Substitutions in a nanobody against a beta flower domain protein

The target is a 4-fold beta flower domain-containing protein from Anaerovorax sp. IOR16, or possibly one domain of it: MTKLWTWSGKFFGYRDGDNLWTYTGNHIGKLKGDIVFDKTGMYIGEIKSEKRLIFHMSHINRTLSPFSPHPRRATISRYSDYPGYAMYAGYKDFDYKKYLE

The starting binder is a nanobody of 121 residues: QVQLVESGGGLVQAGGSLRLSCAASGYTGSIDFMGWFRQAPGKEREGVAAMDIDEDELLYADSVKGRFTISRDKGKNTVYLQMDSLKPEDTATYYCAAMTYSSNLTTTHHWGQGTQVTVSS

Backbone model:
Amino acid sequence: MTKLWTWSGKFFGYRDGDNLWTYTGNHIGKLKGDIVFDKTGMYIGEIKSEKRLIFHMSHINRTLSPFSPHPRRATISRYSDYPGYAMYAGYKDFDYKKYLE
Amino acid sequence: QVQLVESGGGLVQAGGSLRLSCAASGYTGSIDFMGWFRQAPGKEREGVAAMDIDEDELLYADSVKGRFTISRDKGKNTVYLQMDSLKPEDTATYYCAAMTYSSNLTTTHHWGQGTQVTVSS
């Protein structure tokens, strides 16, 4: 299991194999390499710098086969946030609020 | 169904200007992201300029920073791309795109039909 933070440093959850989980136990994405797709197979972001979730606008046309989410898992402890990284042109932070709020 | 309609493309000499418009209609959820993408023949589609509507945040590709300006009409779901100081390498089909979110935590990507921009030297 690899714990994941957003580019701005918000603790989000973890990757477990090819699956992205929120710390609240929701299976919200599948990974192909570092590219993250939602259950309909649409690009929602990617892992950059090993453990930071980010969104690259030029990658929105990437797709994967749809998948059925796994059942909810138990909530894990929320880890401390990290400092944010400087943003690159053409990128924005991962849209974590829709999955955690 | 979401419909995205682009307008404002055309032929222009290098150094000239064009203004693209994209009007969104037919959506039932929220539009959280709208922007402009382009594709030249034999090249991959690339992001040009976009707006994260929820965060009121603007994104630009390095190649267009300082020359292109994205804006929106807050009373309508219409985004504009003001393209100034156009170069021949800006020649491409320009597509409007939008992302909508549903209550079941799914993202839907919508694309317009595209409008041609040709910049002659």
């Amino acid at each position: 299991m690899t714990k994941l933070w957003t580019w701005s440093g918000k603790f989000f959850g973890y990757r477990d194999g090819d699956n992205l989980w929120t710390y609240t136990g929701n299976h919200i994405g599948k990974l192909k390499g570092d590219i993250v797709f939602d259950k309909t197979g649409m690009y929602i972001g990617e892992i950059k710098s090993e453990k930071r979730l980010i969104f690259h606008m030029s990658h929105i046309n990437r797709t994967l086969s749809p998948f059925s989410p796994h059942p909810r898992r138990a909530t894990i402890s929320r880890y401390s946030d990290y400092p944010g990284y400087a943003m690159y042109a053409g990128y924005k932070d991962f849209d974590y609020k829709k999955y955690l709020e | 169904q979401v419909q995205l309609v682009e307008s404002g493309g055309g032929l222009v000499q290098a150094g000239g200007s064009l203004r693209l418009s994209c009007a969104a209609s037919g959506y039932t959820g929220s539009i959280d992201f709208m922007g402009w993408f382009r594709q030249a023949p034999g090249k991959e589609r690339e992001g040009v300029a976009a707006m994260d509507i929820d965060e009121d945040e603007l994104l630009y590709a390095d190649s267009v920073k300082g020359r292109f300006t994205i804006s929106r009409d807050k009373g309508k779901n219409t985004v504009y791309l003001q393209m100034d100081s156009l170069k021949p390498e800006d020649t491409a089909t320009y597509y409007c795109a939008a992302m909508t979110y549903s209550s079941n935590l799914t993202t839907t990507h919508h694309w317009g039909q595209g409008t041609q921009v040709t910049v002659s030297s």

The site on the target consists mostly of loops. It offers a nonpolar patch of Met42, Phe55, Met57 and Ile60, along with the positive charges of Lys39, Lys92, Lys97 and Lys98, the last two in a helix. The nanobody meets it with all three CDR loops and part of its framework. Residues are numbered sequentially along each chain, not by an antibody scheme. All structures and binding outcomes here are computed, and none is a measurement. Each design modifies the current lead, initially the starting nanobody, and is compared with it.

The first design makes two CDR3 substitutions, M99L and N104D. Met99 rests on the target's Phe55, and Asn104 has a backbone hydrogen bond with the target's Lys39. Predicted binding is improved, and this becomes the current lead. Leu99 stays against Phe55 and Asp104 forms a salt bridge with Lys39, although the binder's Phe37 loses touch with the target's Met57. The new charge pair is a plausible source of the gain, but this comparison cannot separate the substitutions.

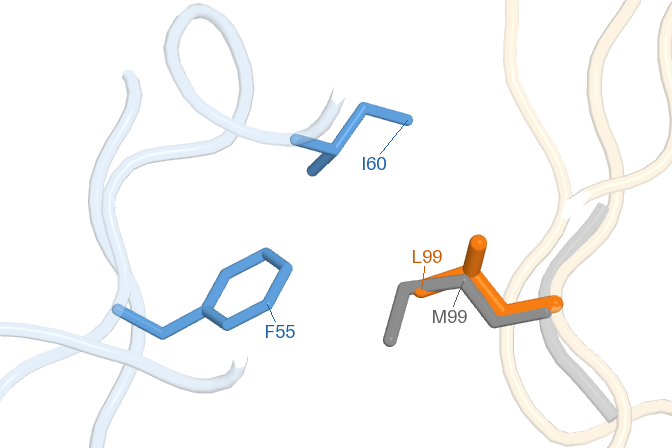
M99L beside the target's Phe55 and Ile60, with the old side chain gray, the new one orange and target residues blue. Dashes in these pictures mark polar contacts in a single prediction; the text goes by what most predictions agree on, which may be fewer bonds.

D52N in CDR2 is paired with L105P in CDR3. Asp52 lies along the target's Lys92 and forms a salt bridge with it, while Leu105 leans on the target's Tyr99. Predicted affinity falls sharply. The nanobody adopts another pose, in which Asn52 only grazes the target's Met57 and Pro105 its Lys98 and Glu101. Either the lost charge or proline's constraint on the backbone could be responsible.

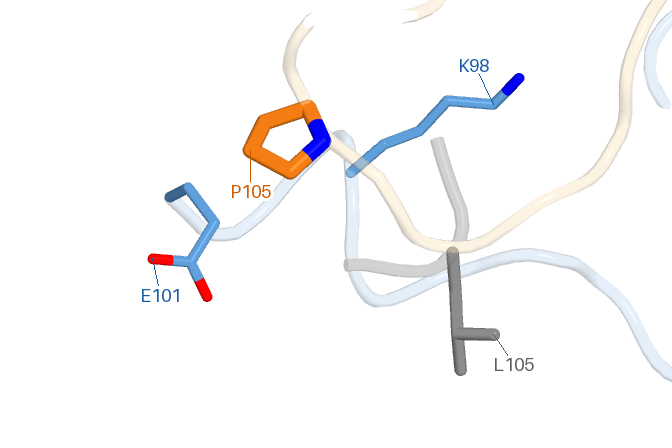
L105P with the target's Lys98 and Glu101, the lead overlaid on the variant's pose.

D104N restores the original residue where Asp104 pairs with the target's Lys39. This design is less likely to bind, by the model. Asn104 hardly reaches the lysine. Since the two side chains are similar in size and nothing else is substituted, the negative charge appears to be what helps.

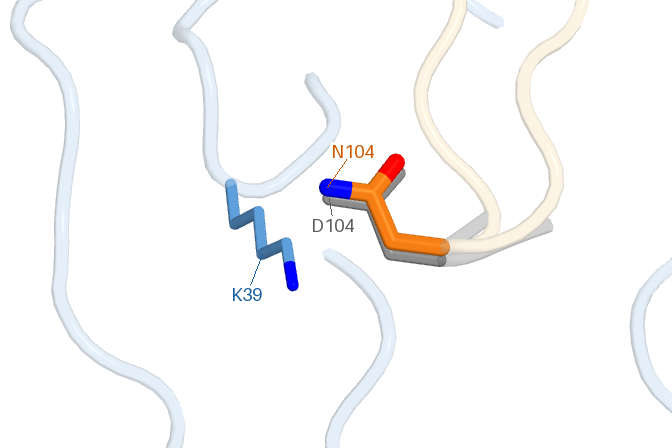
D104N near the target's Lys39.

Y101R replaces a CDR3 tyrosine that lies against the target's Lys98. Predicted binding is greatly reduced, and the nanobody can no longer be placed with confidence. An aromatic ring suits both the hydrocarbon stem and the charged tip of a lysine, whereas arginine probably brings repulsion.

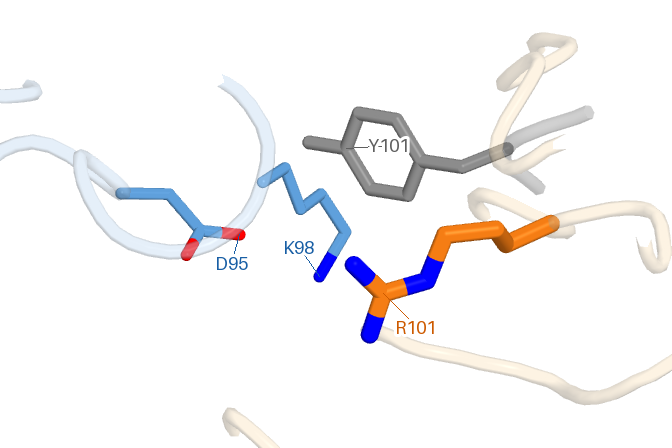
Y101R with the target's Asp95 and Lys98, the variant overlaid on the lead's pose.

D52Q and L105V alter the binder's aspartate at target Lys92 and its leucine at target Tyr99. By the model, the result is far less likely to bind, and no reliable pose emerges. Glutamine cannot form the salt bridge and valine has a shorter reach than leucine, so either may contribute.

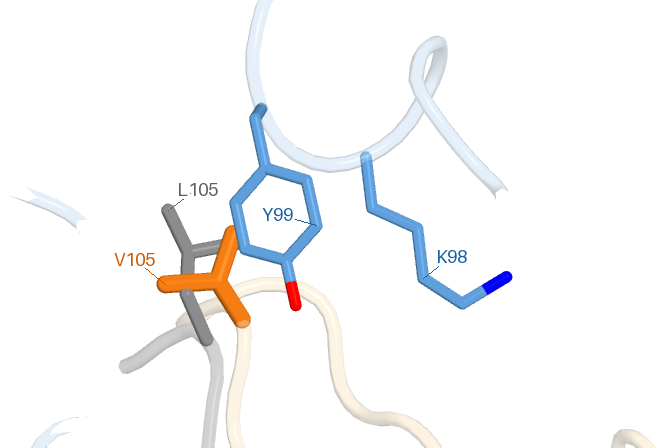
L105V with the target's Lys98 and Tyr99, the variant overlaid on the lead's pose.

The next design combines F33L in CDR1 with E57Y in CDR2. Phe33 contacts the target's Phe55 and Lys92, while Glu57 only brushes that lysine. Predicted affinity drops steeply, leaving the pose uncertain. The pair removes an aromatic ring and a negative charge near the same lysine, and this design cannot show which matters more.

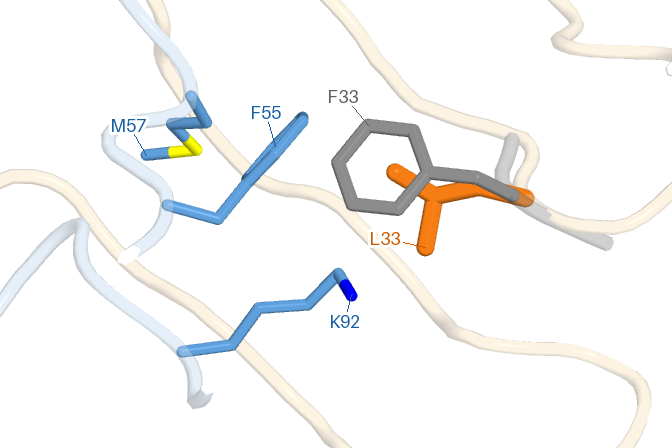
F33L with the target's Phe55, Met57 and Lys92, the variant overlaid on the lead's pose.

D52A and Y101W change the residues facing the target's Lys92 and Lys98, respectively. Predicted binding is much reduced, with no dependable placement. Tryptophan remains aromatic but may be too bulky, and alanine gives up the salt bridge. All three replacements of Asp52 remove its charge, yet each comes with a second substitution, so the case for that charge is indirect.

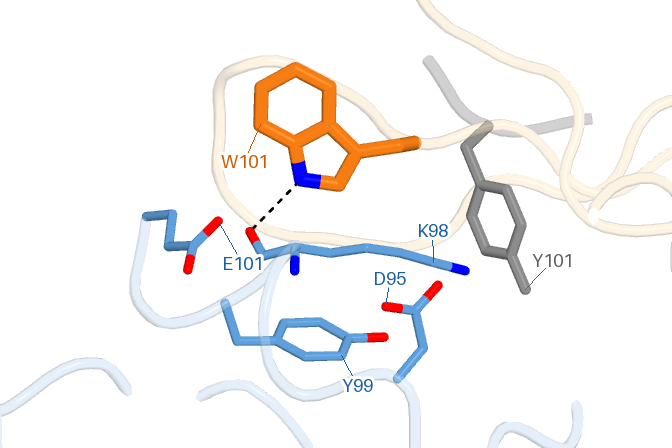
Y101W among the target's Asp95, Lys98, Tyr99 and Glu101.

H109R changes a CDR3 histidine that touches the target's Met42 and Ile60 and hydrogen bonds to the Ile60 backbone. Predicted affinity rises, and the design becomes the current lead. Arg109 keeps these contacts and also lies against the target's Asn61, making a hydrogen bond to it. In the framework, Trp111 gains its own hydrogen bond to Asn61, and Phe37 returns to the target's Met57. Arginine probably fits because its long stem covers nonpolar surface while its tip reaches polar partners.

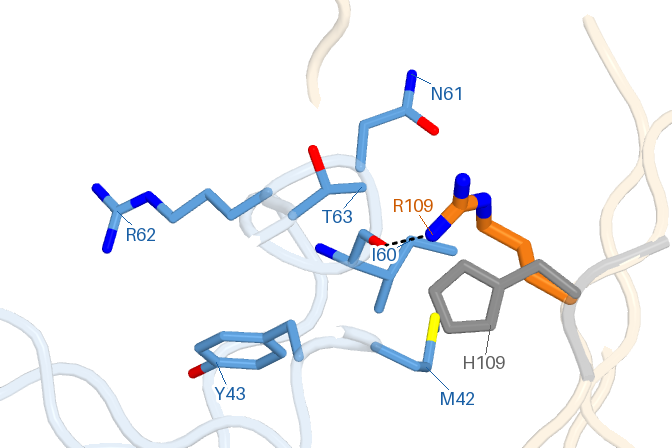
H109R with the target's Met42, Tyr43, Ile60, Asn61, Arg62 and Thr63.

L99F and T107K both lie in CDR3. Leu99 touches the target's Phe55, and Thr107 sits against the target's Met42 with a backbone hydrogen bond to its Asp38. The variant is much less likely to bind, by the model. Phe99 spreads across Met42, Phe55 and Ile60, and Lys107 forms a salt bridge with the target's Asp95. However, Lys107 loses the Asp38 bond and approaches the target's Lys92 and Lys98, while the binder's Thr106 leaves target Lys39. Repulsion or crowding may outweigh the added contacts.

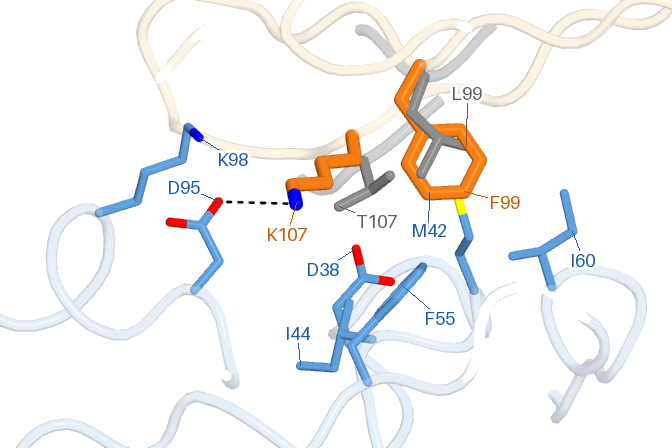
T107K and L99F with the target's Asp38, Met42, Ile44, Phe55, Ile60, Asp95 and Lys98.

E57Y now appears alone, replacing the glutamate at the fringe of the target's Lys92. Predicted affinity falls a long way, and the pose is unresolved. So slight a contact does not explain the loss; longer-range attraction to the lysine, or a lack of room for tyrosine, might. This substitution could therefore account for the earlier result with F33L.

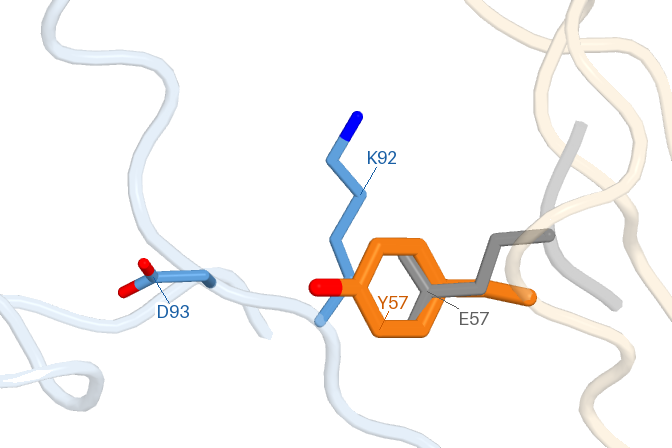
E57Y near the target's Lys92 and Asp93.

L99E puts an acid in place of the leucine that meets the target's Phe55. Predicted binding is strongly reduced, and the model finds no convincing arrangement. A carboxylate on this nonpolar patch would probably shed water without gaining a partner.

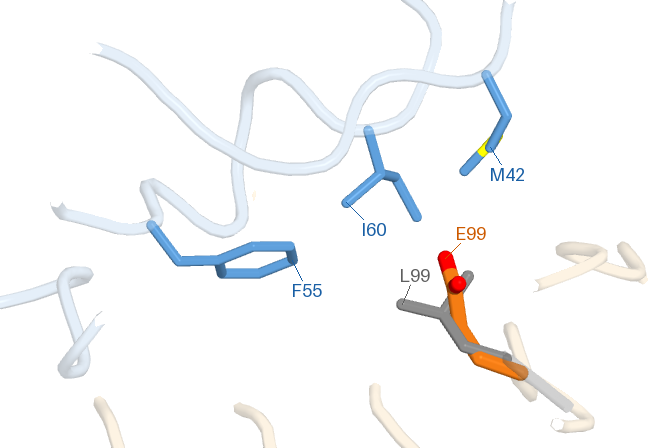
L99E with the target's Met42, Phe55 and Ile60, the variant overlaid on the lead's pose.

F33L returns alongside T107L, affecting the ring against the target's Phe55 and Lys92 and the threonine at its Asp38 and Met42. The model makes this design far less likely to bind. Leu33 keeps Phe55 but loses Lys92, and Leu107 only skims the surface, without the Asp38 hydrogen bond. Other contacts shift, and the salt bridge from the binder's Glu55 to the target's Lys97 disappears. A poorer fit at either position could unsettle the interface.

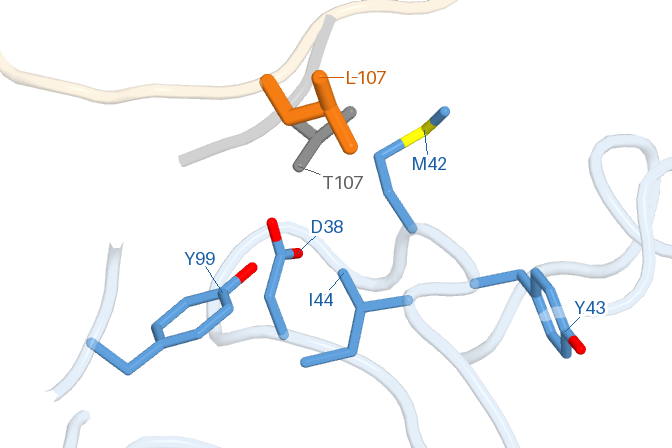
T107L with the target's Asp38, Met42, Tyr43, Ile44 and Tyr99.

L99T and Y101L replace the CDR3 residues resting on the target's Phe55 and Lys98. Predicted affinity declines heavily, and no pose is trustworthy. Threonine offers less nonpolar surface and leucine lacks the aromatic face, so both contacts may suffer.

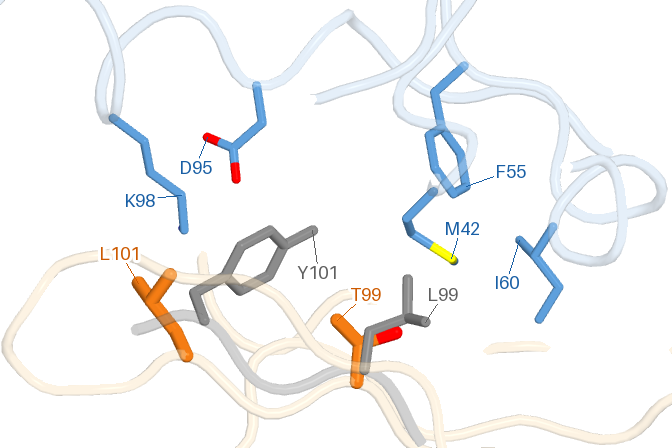
L99T and Y101L with the target's Met42, Phe55, Ile60, Asp95 and Lys98, the variant overlaid on the lead's pose.

F33A and T106S shorten two side chains. Phe33 lies against the target's Phe55 and Lys92, and Thr106 in CDR3 against its Lys39 and Thr40. Predicted binding is reduced by a wide margin. The nanobody docks differently, with Ala33 at the target's Met57 and Ile60, and Ser106 just reaching its Asp95. Losing the ring is the larger chemical change, though its effect is not isolated.

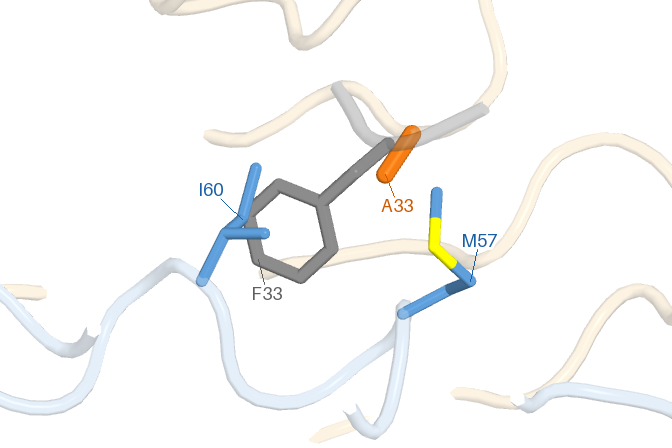
F33A with the target's Met57 and Ile60, the lead overlaid on the variant's pose.

G29S accompanies T107V. Gly29 in CDR1 has no consistent target contact, while Thr107 meets the target's Asp38 and Met42. This design is more likely to bind, by the model, and becomes the current lead. Ser29 also makes no lasting contact, and Val107 keeps the backbone hydrogen bond to Asp38 but leaves Met42. The binder's Asp32 now nestles against target Lys98, and its Leu99 reaches target Ile60. Valine shares threonine's compact, branched shape and may preserve the loop geometry, while serine may steady CDR1; neither can be credited alone.

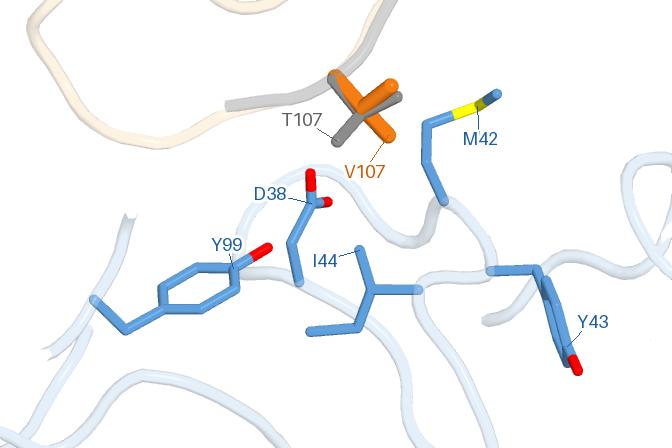
T107V with the target's Asp38, Met42, Tyr43, Ile44 and Tyr99.

T108Y enlarges a CDR3 residue that has no regular contact with the target. Predicted affinity falls. Tyr108 finds no partner either, but its neighbors adjust: Leu105 gains the target's Lys98, Val107 gains its Ile44, and Thr106 loses its Lys39. These contacts give no clear explanation, though they suggest a shift in the loop.

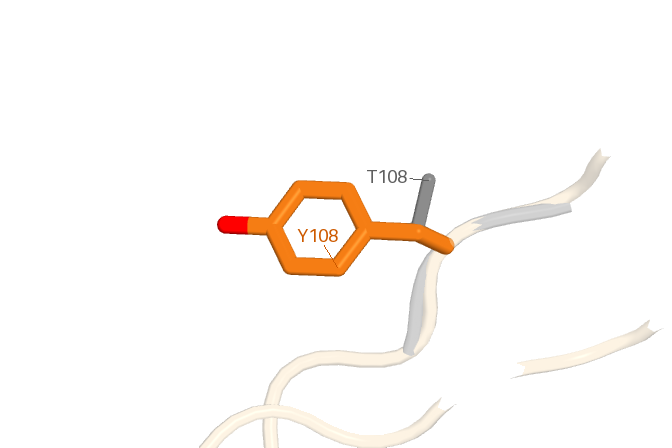
T108Y, with no target residue near enough to be drawn.

A97K replaces an alanine at the base of CDR3 that lightly touches the target's Ile60. Predicted binding is severely reduced, and the placement becomes unreliable. There is probably little room for a long, charged side chain so near the nonpolar patch.

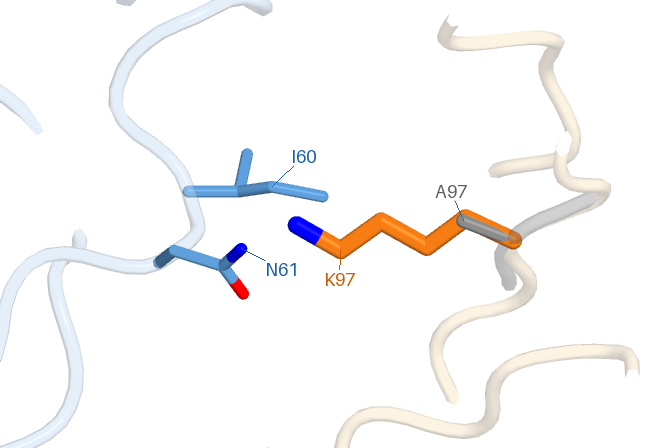
A97K with the target's Ile60 and Asn61, the variant overlaid on the lead's pose.

D32Y and L105D change the CDR1 aspartate that forms a salt bridge with the target's Lys98 and the leucine against its Tyr99. The design is far less likely to bind, by the model, and has no well-defined pose. Breaking a charge pair and putting an acid at a nonpolar contact are both plausible causes.

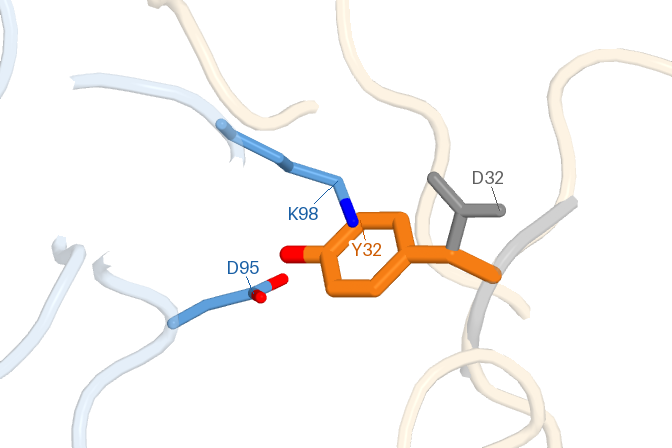
D32Y with the target's Asp95 and Lys98, the variant overlaid on the lead's pose.

The best design overall carries G29S, M99L, N104D, T107V and H109R. Its interface is confidently modelled, and its predicted binding is greatly improved over the start: QVQLVESGGGLVQAGGSLRLSCAASGYTSSIDFMGWFRQAPGKEREGVAAMDIDEDELLYADSVKGRFTISRDKGKNTVYLQMDSLKPEDTATYYCAALTYSSDLTVTRHWGQGTQVTVSS

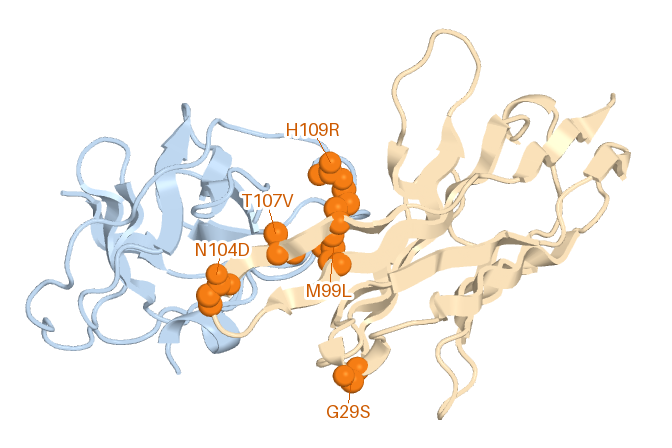
The whole final complex, with the target pale blue, the binder pale orange and the side chains that differ from the start as orange spheres.

The predictions favor a binder that answers this target's lysines with acids. The binder's Asp104 pairs with target Lys39, Asp52 with Lys92, Glu55 with Lys97, and Asp32 and Asp54 with Lys98. The evidence is most direct for Asp104, and Glu57 also appears worth keeping. On the target's nonpolar patch, the favored residues are the binder's Phe33 and Leu99 against Phe55, and its Phe37 and Leu59 against Met57. The binder's Arg109 and Trp111 cover the target's Ile60 and hydrogen bond to its Asn61.

Elsewhere in CDR3, the predictions favor tyrosine at 101 against target Lys98, leucine at 105 against target Tyr99, and a compact branched residue at 107 that retains the backbone bond to target Asp38. Support for Phe33, Leu105 and position 107 comes only from paired substitutions. The predictions disfavor positive charge near the target's lysines, charged side chains at binder positions 97 and 99, and tyrosine at 57 or 108, even though the original residues at those two positions make little or no contact.